Q: How can a small helical binder cover greasy side chains on an mRNA interferase from Deinococcus while accommodating the charged and polar groups around them?

The target is: MRRGEVWDIRYPLVARENSEPYGHGPVVIISSDRFNESAIRTVLIAVLTSNLRLERAPGNVLLIADSGNGLASDSVLNVSQLLVVDKARLVSRRGAIDEVSLELLDRGLKLVLALI

The starting binder is: SVEELIEEVRELAEAREFGGEELAAKLEEYSEEEMAEFVEAADETGDFQLISDAFIMYVAYELLNS

The two are predicted to dock like this:
């Protein structure tokens, strides 16, 4: 599993003790390739939503469904909903977001993390 | 020690809450190896909040150096 990949996740999506929302559908891996390839049991993911109005939220990324990313419908990558999940929860790879979307994701994360 | 690394992760997470410039300055003090050690130490605790904070700090570090 690598950064920018779109994966199906085993349900229910377990959030930390009611502080984080549950998600539906696939997720996007945002933790680094070095980290994902290590023995560490977890990965960091960002939630996808079919609520396309959330594209307007600062830093969010619109993903147009295509064969490359494996999405069934257009989705918004929500950089405000980051979750840590066990690698065992990632069950099948759908695809990967393209290089342009990765650059937009990086800028969105910098905005949310206040890295200017 | 693991406890020292855990405290560094907590300090970096607090800096993130107060300003991105302070976080960036703090992250630039550490090597990539030191940042990886923070994530590994956090993972060893089983504390999901600490693991989440360490992951976010590592992603921030990589974005600063991209």
């Amino acid at each position: 599993m690598r950064r920018g990949e779109v994966w199906d996740i085993r349900y229910p999506l377990v959030a930390r003790e009611n502080s984080e929302p549950y998600g539906h559908g696939p997720v996007v891996i945002i933790s680094s390739d070095r980290f994902n390839e290590s023995a560490i049991r977890t990965v960091l993911i960002a939630v996808l939503t079919s609520n396309l109005r959330l594209e307007r939220a600062p830093g969010n990324v619109l993903l147009i469904a295509d064969s490359g990313n494996g999405l069934a419908s257009d989705s918004v990558l929500n950089v405000s909903q980051l979750l840590v999940v066990d690698k065992a929860r990632l069950v099948s790879r759908r695809g990967a977001i393209d290089e342009v979307s990765l650059e937009l994701l990086d800028r969105g994360l910098k905005l949310v993390l206040a890295l200017i | 020690s693991v406890e020292e690394l855990i405290e560094e992760v907590r300090e970096l997470a607090e800096a993130r809450e107060f300003g991105g410039e302070e976080l960036a300055a703090k992250l630039e003090e550490y090597s990539e190896e030191e940042m990886a050690e923070f994530v590994e130490a956090a993972d060893e605790t089983g504390d999901f909040q600490l693991i989440s904070d360490a992951f976010i700090m590592y992603v921030a570090y990589e974005l600063l150096n991209s």

A: It must match both shape and chemistry. Every structure and binding effect here is computed, not measured.

Q: Tell me whether binder substitution V39->L affects binding.

A: It seems to: predicted binding weakens sharply. V39, in helix 3, rests against target F35 and I40, and the mutant has no reliable placement. Leucine's extra length may fit poorly here.

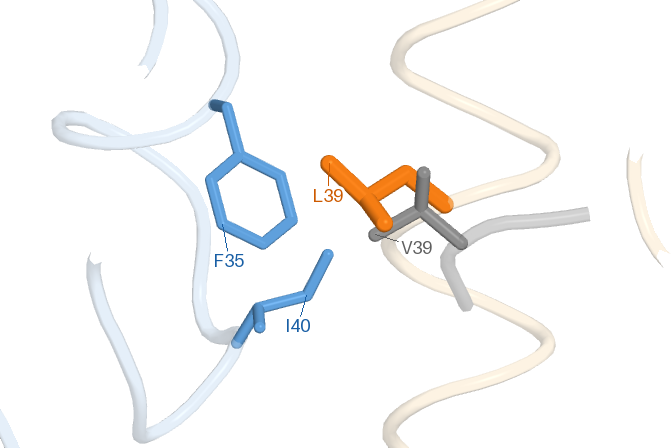
V39->L overlaid near target F35 and I40, with old side chains gray, new ones orange and target residues blue. The close-ups each come from a single predicted structure, whose polar contacts are dashed; only those that persist from model to model count as bonds in the text.

Q: Does F55->V + L63->A help or hurt?

A: It hurts badly in the prediction. In helix 4, F55 meets target S31, F35, T42 and L44, while L63 meets target D106, L109, K110 and L115. Shrinking both probably strips away buried surface, leaving no convincing complex, though their shares cannot be separated.

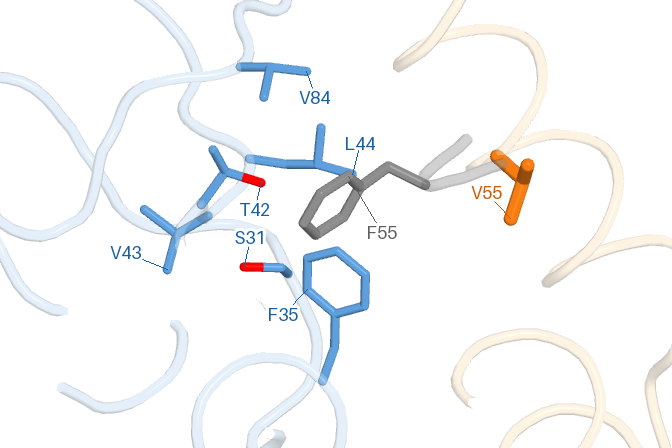
F55->V among target F35, T42 and L44.

Q: Would L23->F + A60->T strengthen the grip?

A: No, the modelled grip weakens greatly. L23 in helix 2 and A60 in helix 4 both lie against target L115. The mutant's placement is uncertain, perhaps because of added bulk.

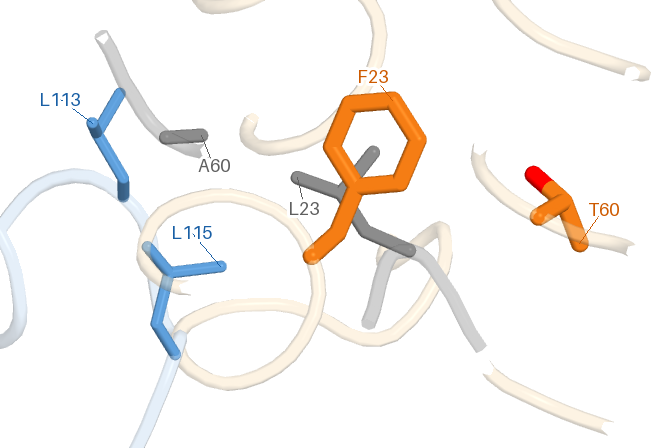
L23->F + A60->T overlaid near target L113 and L115.

Q: Tell me whether G20->H matters.

A: It seems to: predicted binding falls steeply. G20, in helix 2, makes a backbone hydrogen bond with the backbone of target A114. No dependable pose remains, suggesting that this close approach needs glycine's smallness or flexibility.

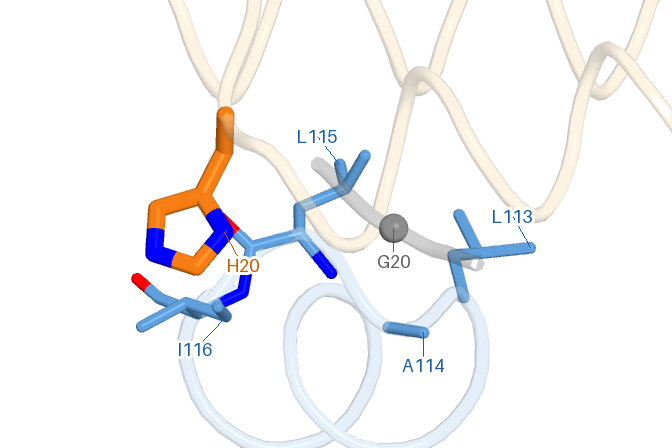
G20->H overlaid near target A114 and L115.

Q: Does E32->L + Y58->E help or hurt?

A: It hurts computed binding severely, and the docking becomes uncertain. E32, in helix 3, forms a salt bridge with target R34 that leucine cannot make. Y58, in helix 4, only grazes target S32 and R34, but either substitution could be responsible.

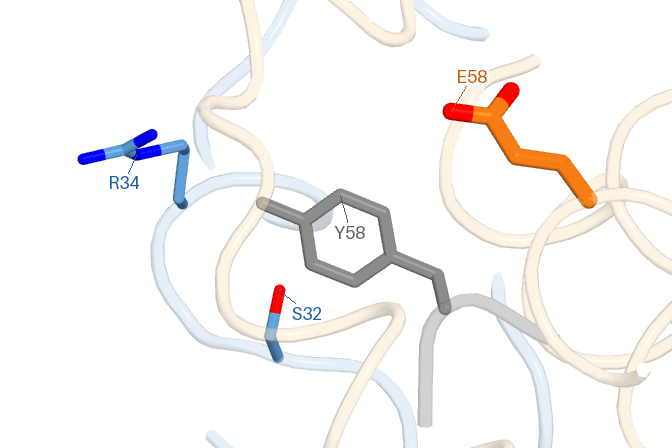
Y58->E overlaid near target S32 and R34.

Q: Would F48->R strengthen the grip?

A: Yes, predicted binding strengthens greatly, making this the running best. In helix 4, packing against target T42 and V84 gives way to a salt bridge with target D86, a plausible source of the gain. Elsewhere, binder A36 gains contact with target R34, and binder L64 replaces A60 and L63 in packing against target L115.

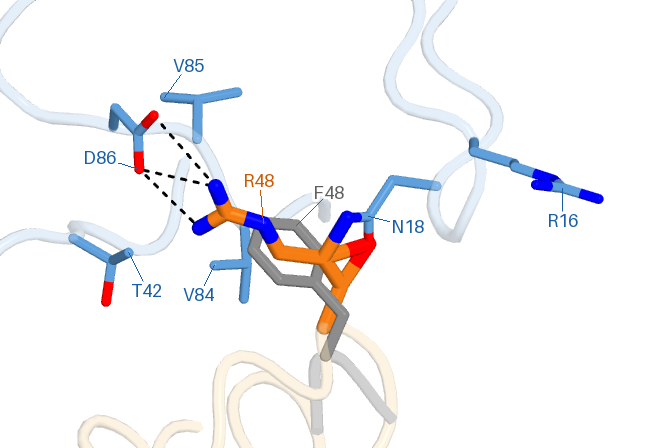
F48->R near target T42, V84 and D86.

Q: Tell me whether R16->W + Q49->T affects binding.

A: It seems to: modelled binding weakens drastically, with no trustworthy pose. Binder R16, in helix 1, leans on target L113, whereas Q49 in helix 4 has no steady partner. A rigid ring may fit worse than flexible arginine, but neither substitution is isolated.

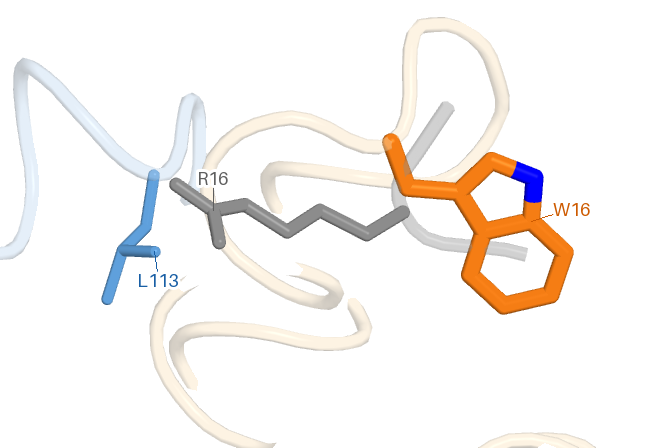
R16->W overlaid near target L113.

Q: Does F18->K + S52->K help or hurt?

A: It helps predicted binding, and both join R48 in the running best. In helix 4, S52 only brushes target L44 and V84. Lysine reaches farther, packing on target V84 and hydrogen-bonding to the backbone of target L82. Position 18, in helix 1, has no steady contact either way, though it could still contribute.

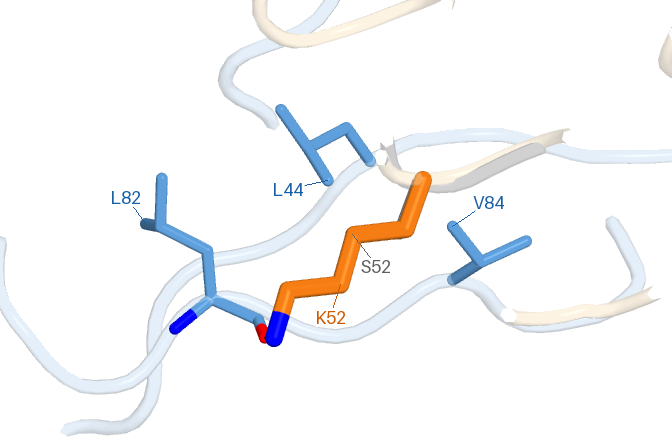
S52->K near target L44, L82 and V84.

Q: Would E40->F strengthen the grip?

A: No, predicted binding stays roughly where it was. E40, in helix 3, skims target I40, while phenylalanine lies against target F35, S38 and I40. More contact is not automatically better.

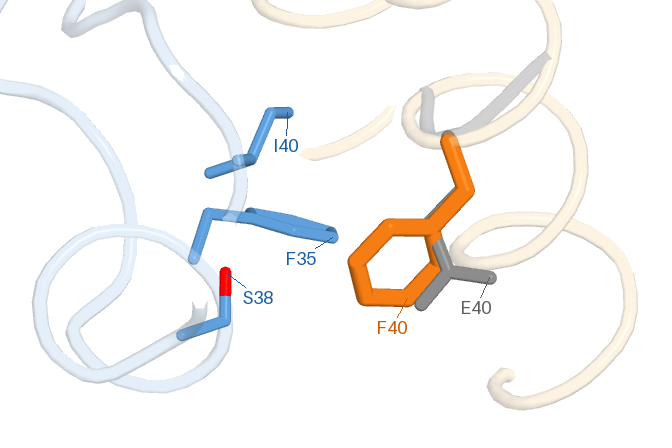
E40->F near target F35, S38 and I40.

Q: Tell me whether A60->D matters.

A: It seems to: computed binding drops sharply, leaving no credible pose. A60 lightly touches target L113 and L115, where a larger, charged group is probably hard to accommodate.

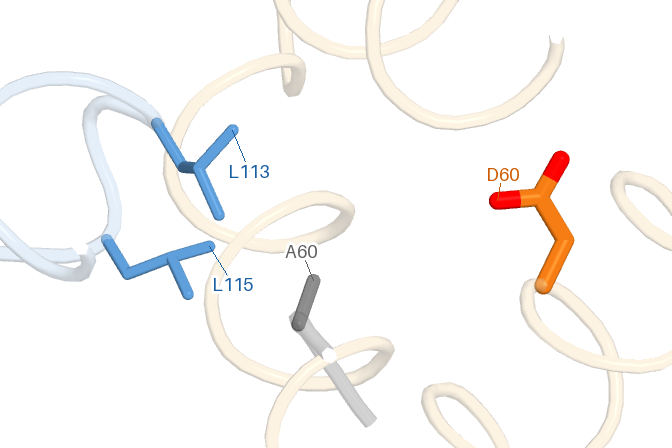
A60->D overlaid near target L113 and L115.

Q: Does E28->A help or hurt?

A: Neither, in the prediction. This helix 2 position has no lasting target contact with either side chain.

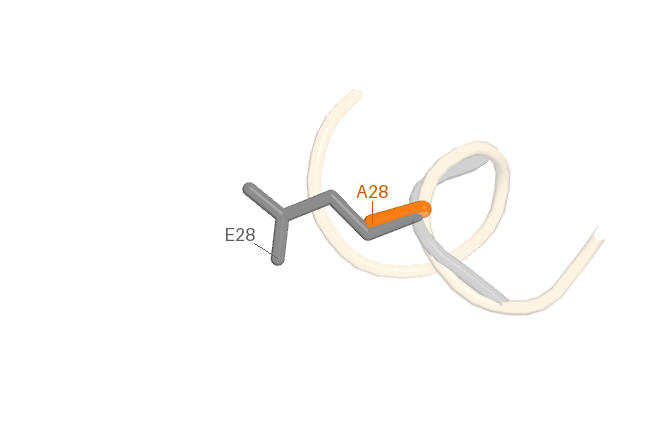
E28->A, with no target residue close enough to draw.

Q: Would V39->L + D43->Q strengthen the grip?

A: No, it weakens the predicted grip. L39 adds target I40 to its contact with target F35. In helix 3, Q43 keeps aspartate's packing on target I40 and hydrogen bond to target T42, but loses the bond to the backbone of target R41. Binder A36 also leaves target R34. Since L39 alone hurt earlier, the lost bond need not be the cause.

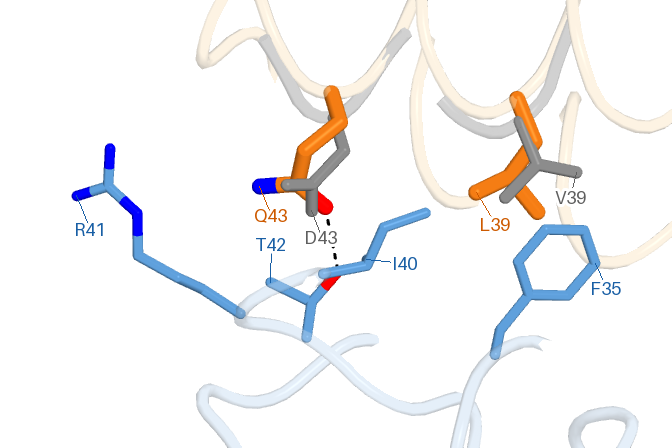
V39->L + D43->Q near target F35, I40, R41 and T42.

Q: Tell me whether A36->Y affects binding.

A: It doesn't appear to in the model. Both side chains sit against target R34 and F35, so this helix 3 position seems to have room to spare.

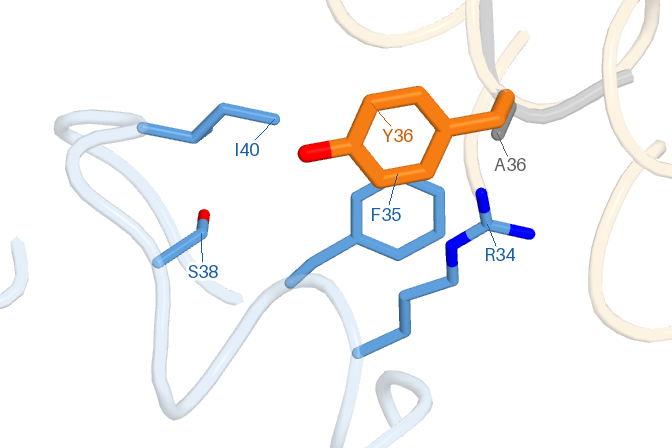
A36->Y near target R34 and F35.

Q: Does R48->F help or hurt?

A: Neither: predicted binding is about the same. The salt bridge to target D86 gives way to packing on target T42, V84 and V85. Arginine's earlier advantage therefore seems to depend on context, and with K18 and K52 present, either chemistry serves. R48 stays in the running best.

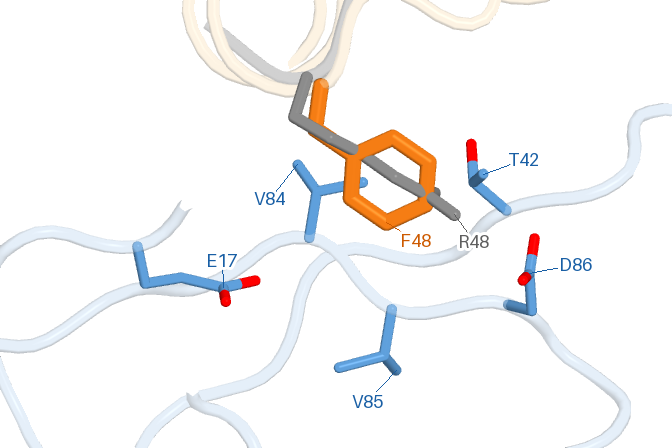
R48->F near target V84, V85 and D86.

Q: Would E33->D + Q49->E strengthen the grip?

A: No, modelled binding holds roughly level. In helix 3, D33 turns a glancing contact with target R34 into a salt bridge, while position 49 still has no steady partner. Binder K52 loses its bond to target L82, so gain and loss may cancel.

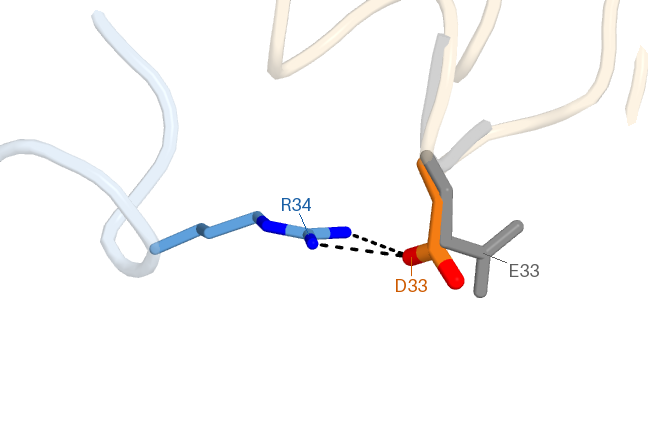
E33->D near target R34.

Q: Tell me whether L23->V + A60->V matters.

A: It seems to: predicted binding weakens greatly, with no reliable placement. L23 grazes target L115, and A60 grazes target L113 and L115. Branched valine may crowd position 60, though shortening L23 could also matter.

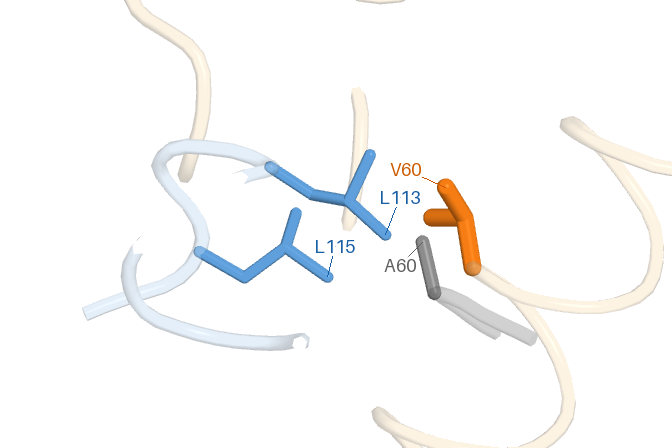
A60->V near target L113 and L115.

Q: Does E40->L + Y58->F help or hurt?

A: Neither, as computed. L40 still only skims target I40. F58 keeps tyrosine's packing on target S32 and F35 and adds target R34, so the hydroxyl looks dispensable.

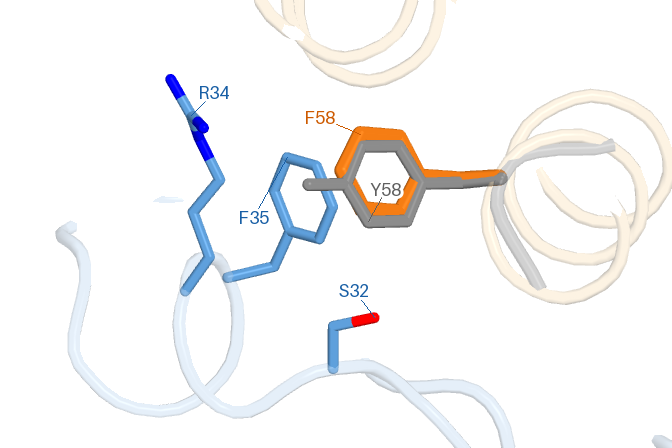
Y58->F near target S32, R34 and F35.

Q: Would A60->H strengthen the grip?

A: No, the predicted grip is far weaker, and alanine's light contact with target L113 and L115 gives way to an uncertain pose. Every larger residue tried here fares badly, alone or paired, which suggests limited space.

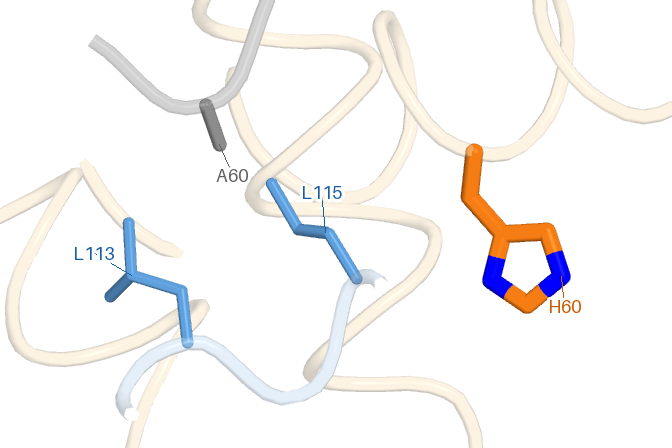
A60->H overlaid near target L113 and L115.

Q: Which design is best overall?

A: The one carrying F18->K + F48->R + S52->K. It is predicted to bind far better than the start, with a confidently modelled interface.

Its sequence is: SVEELIEEVRELAEAREKGGEELAAKLEEYSEEEMAEFVEAADETGDRQLIKDAFIMYVAYELLNS

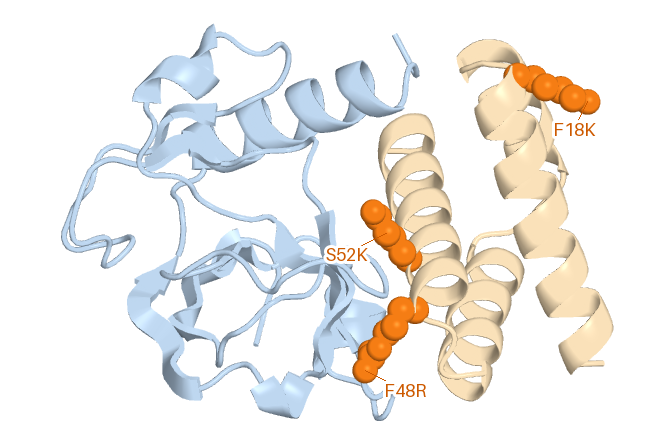
The final complex, with the target pale blue, the binder pale orange and the changed side chains as orange spheres.

Q: What does this target want from a binder?

A: The predictions favor a hydrophobic face on helix 4. Binder F55 covers the patch around target F35 and L44, I51 and I56 meet target V84 and L113 respectively, and L63 and L64 reach target L115.

Polar partners surround that face: binder E32 for target R34, D43 for target R41's backbone and T42, E62 for target S32, and a long K52 for target L82's backbone. Binder position 48 can offer arginine to target D86 or, with K18 and K52 present, phenylalanine to target V84.

The predictions also favor keeping binder G20, V39 and A60 compact, and argue against shrinking F55 and L63 together or disturbing R16, L23 and E32, although those appear only in paired substitutions. Binder positions 28, 36 and 40 tolerate the changes tried, but extra contact at 40 brings no predicted gain.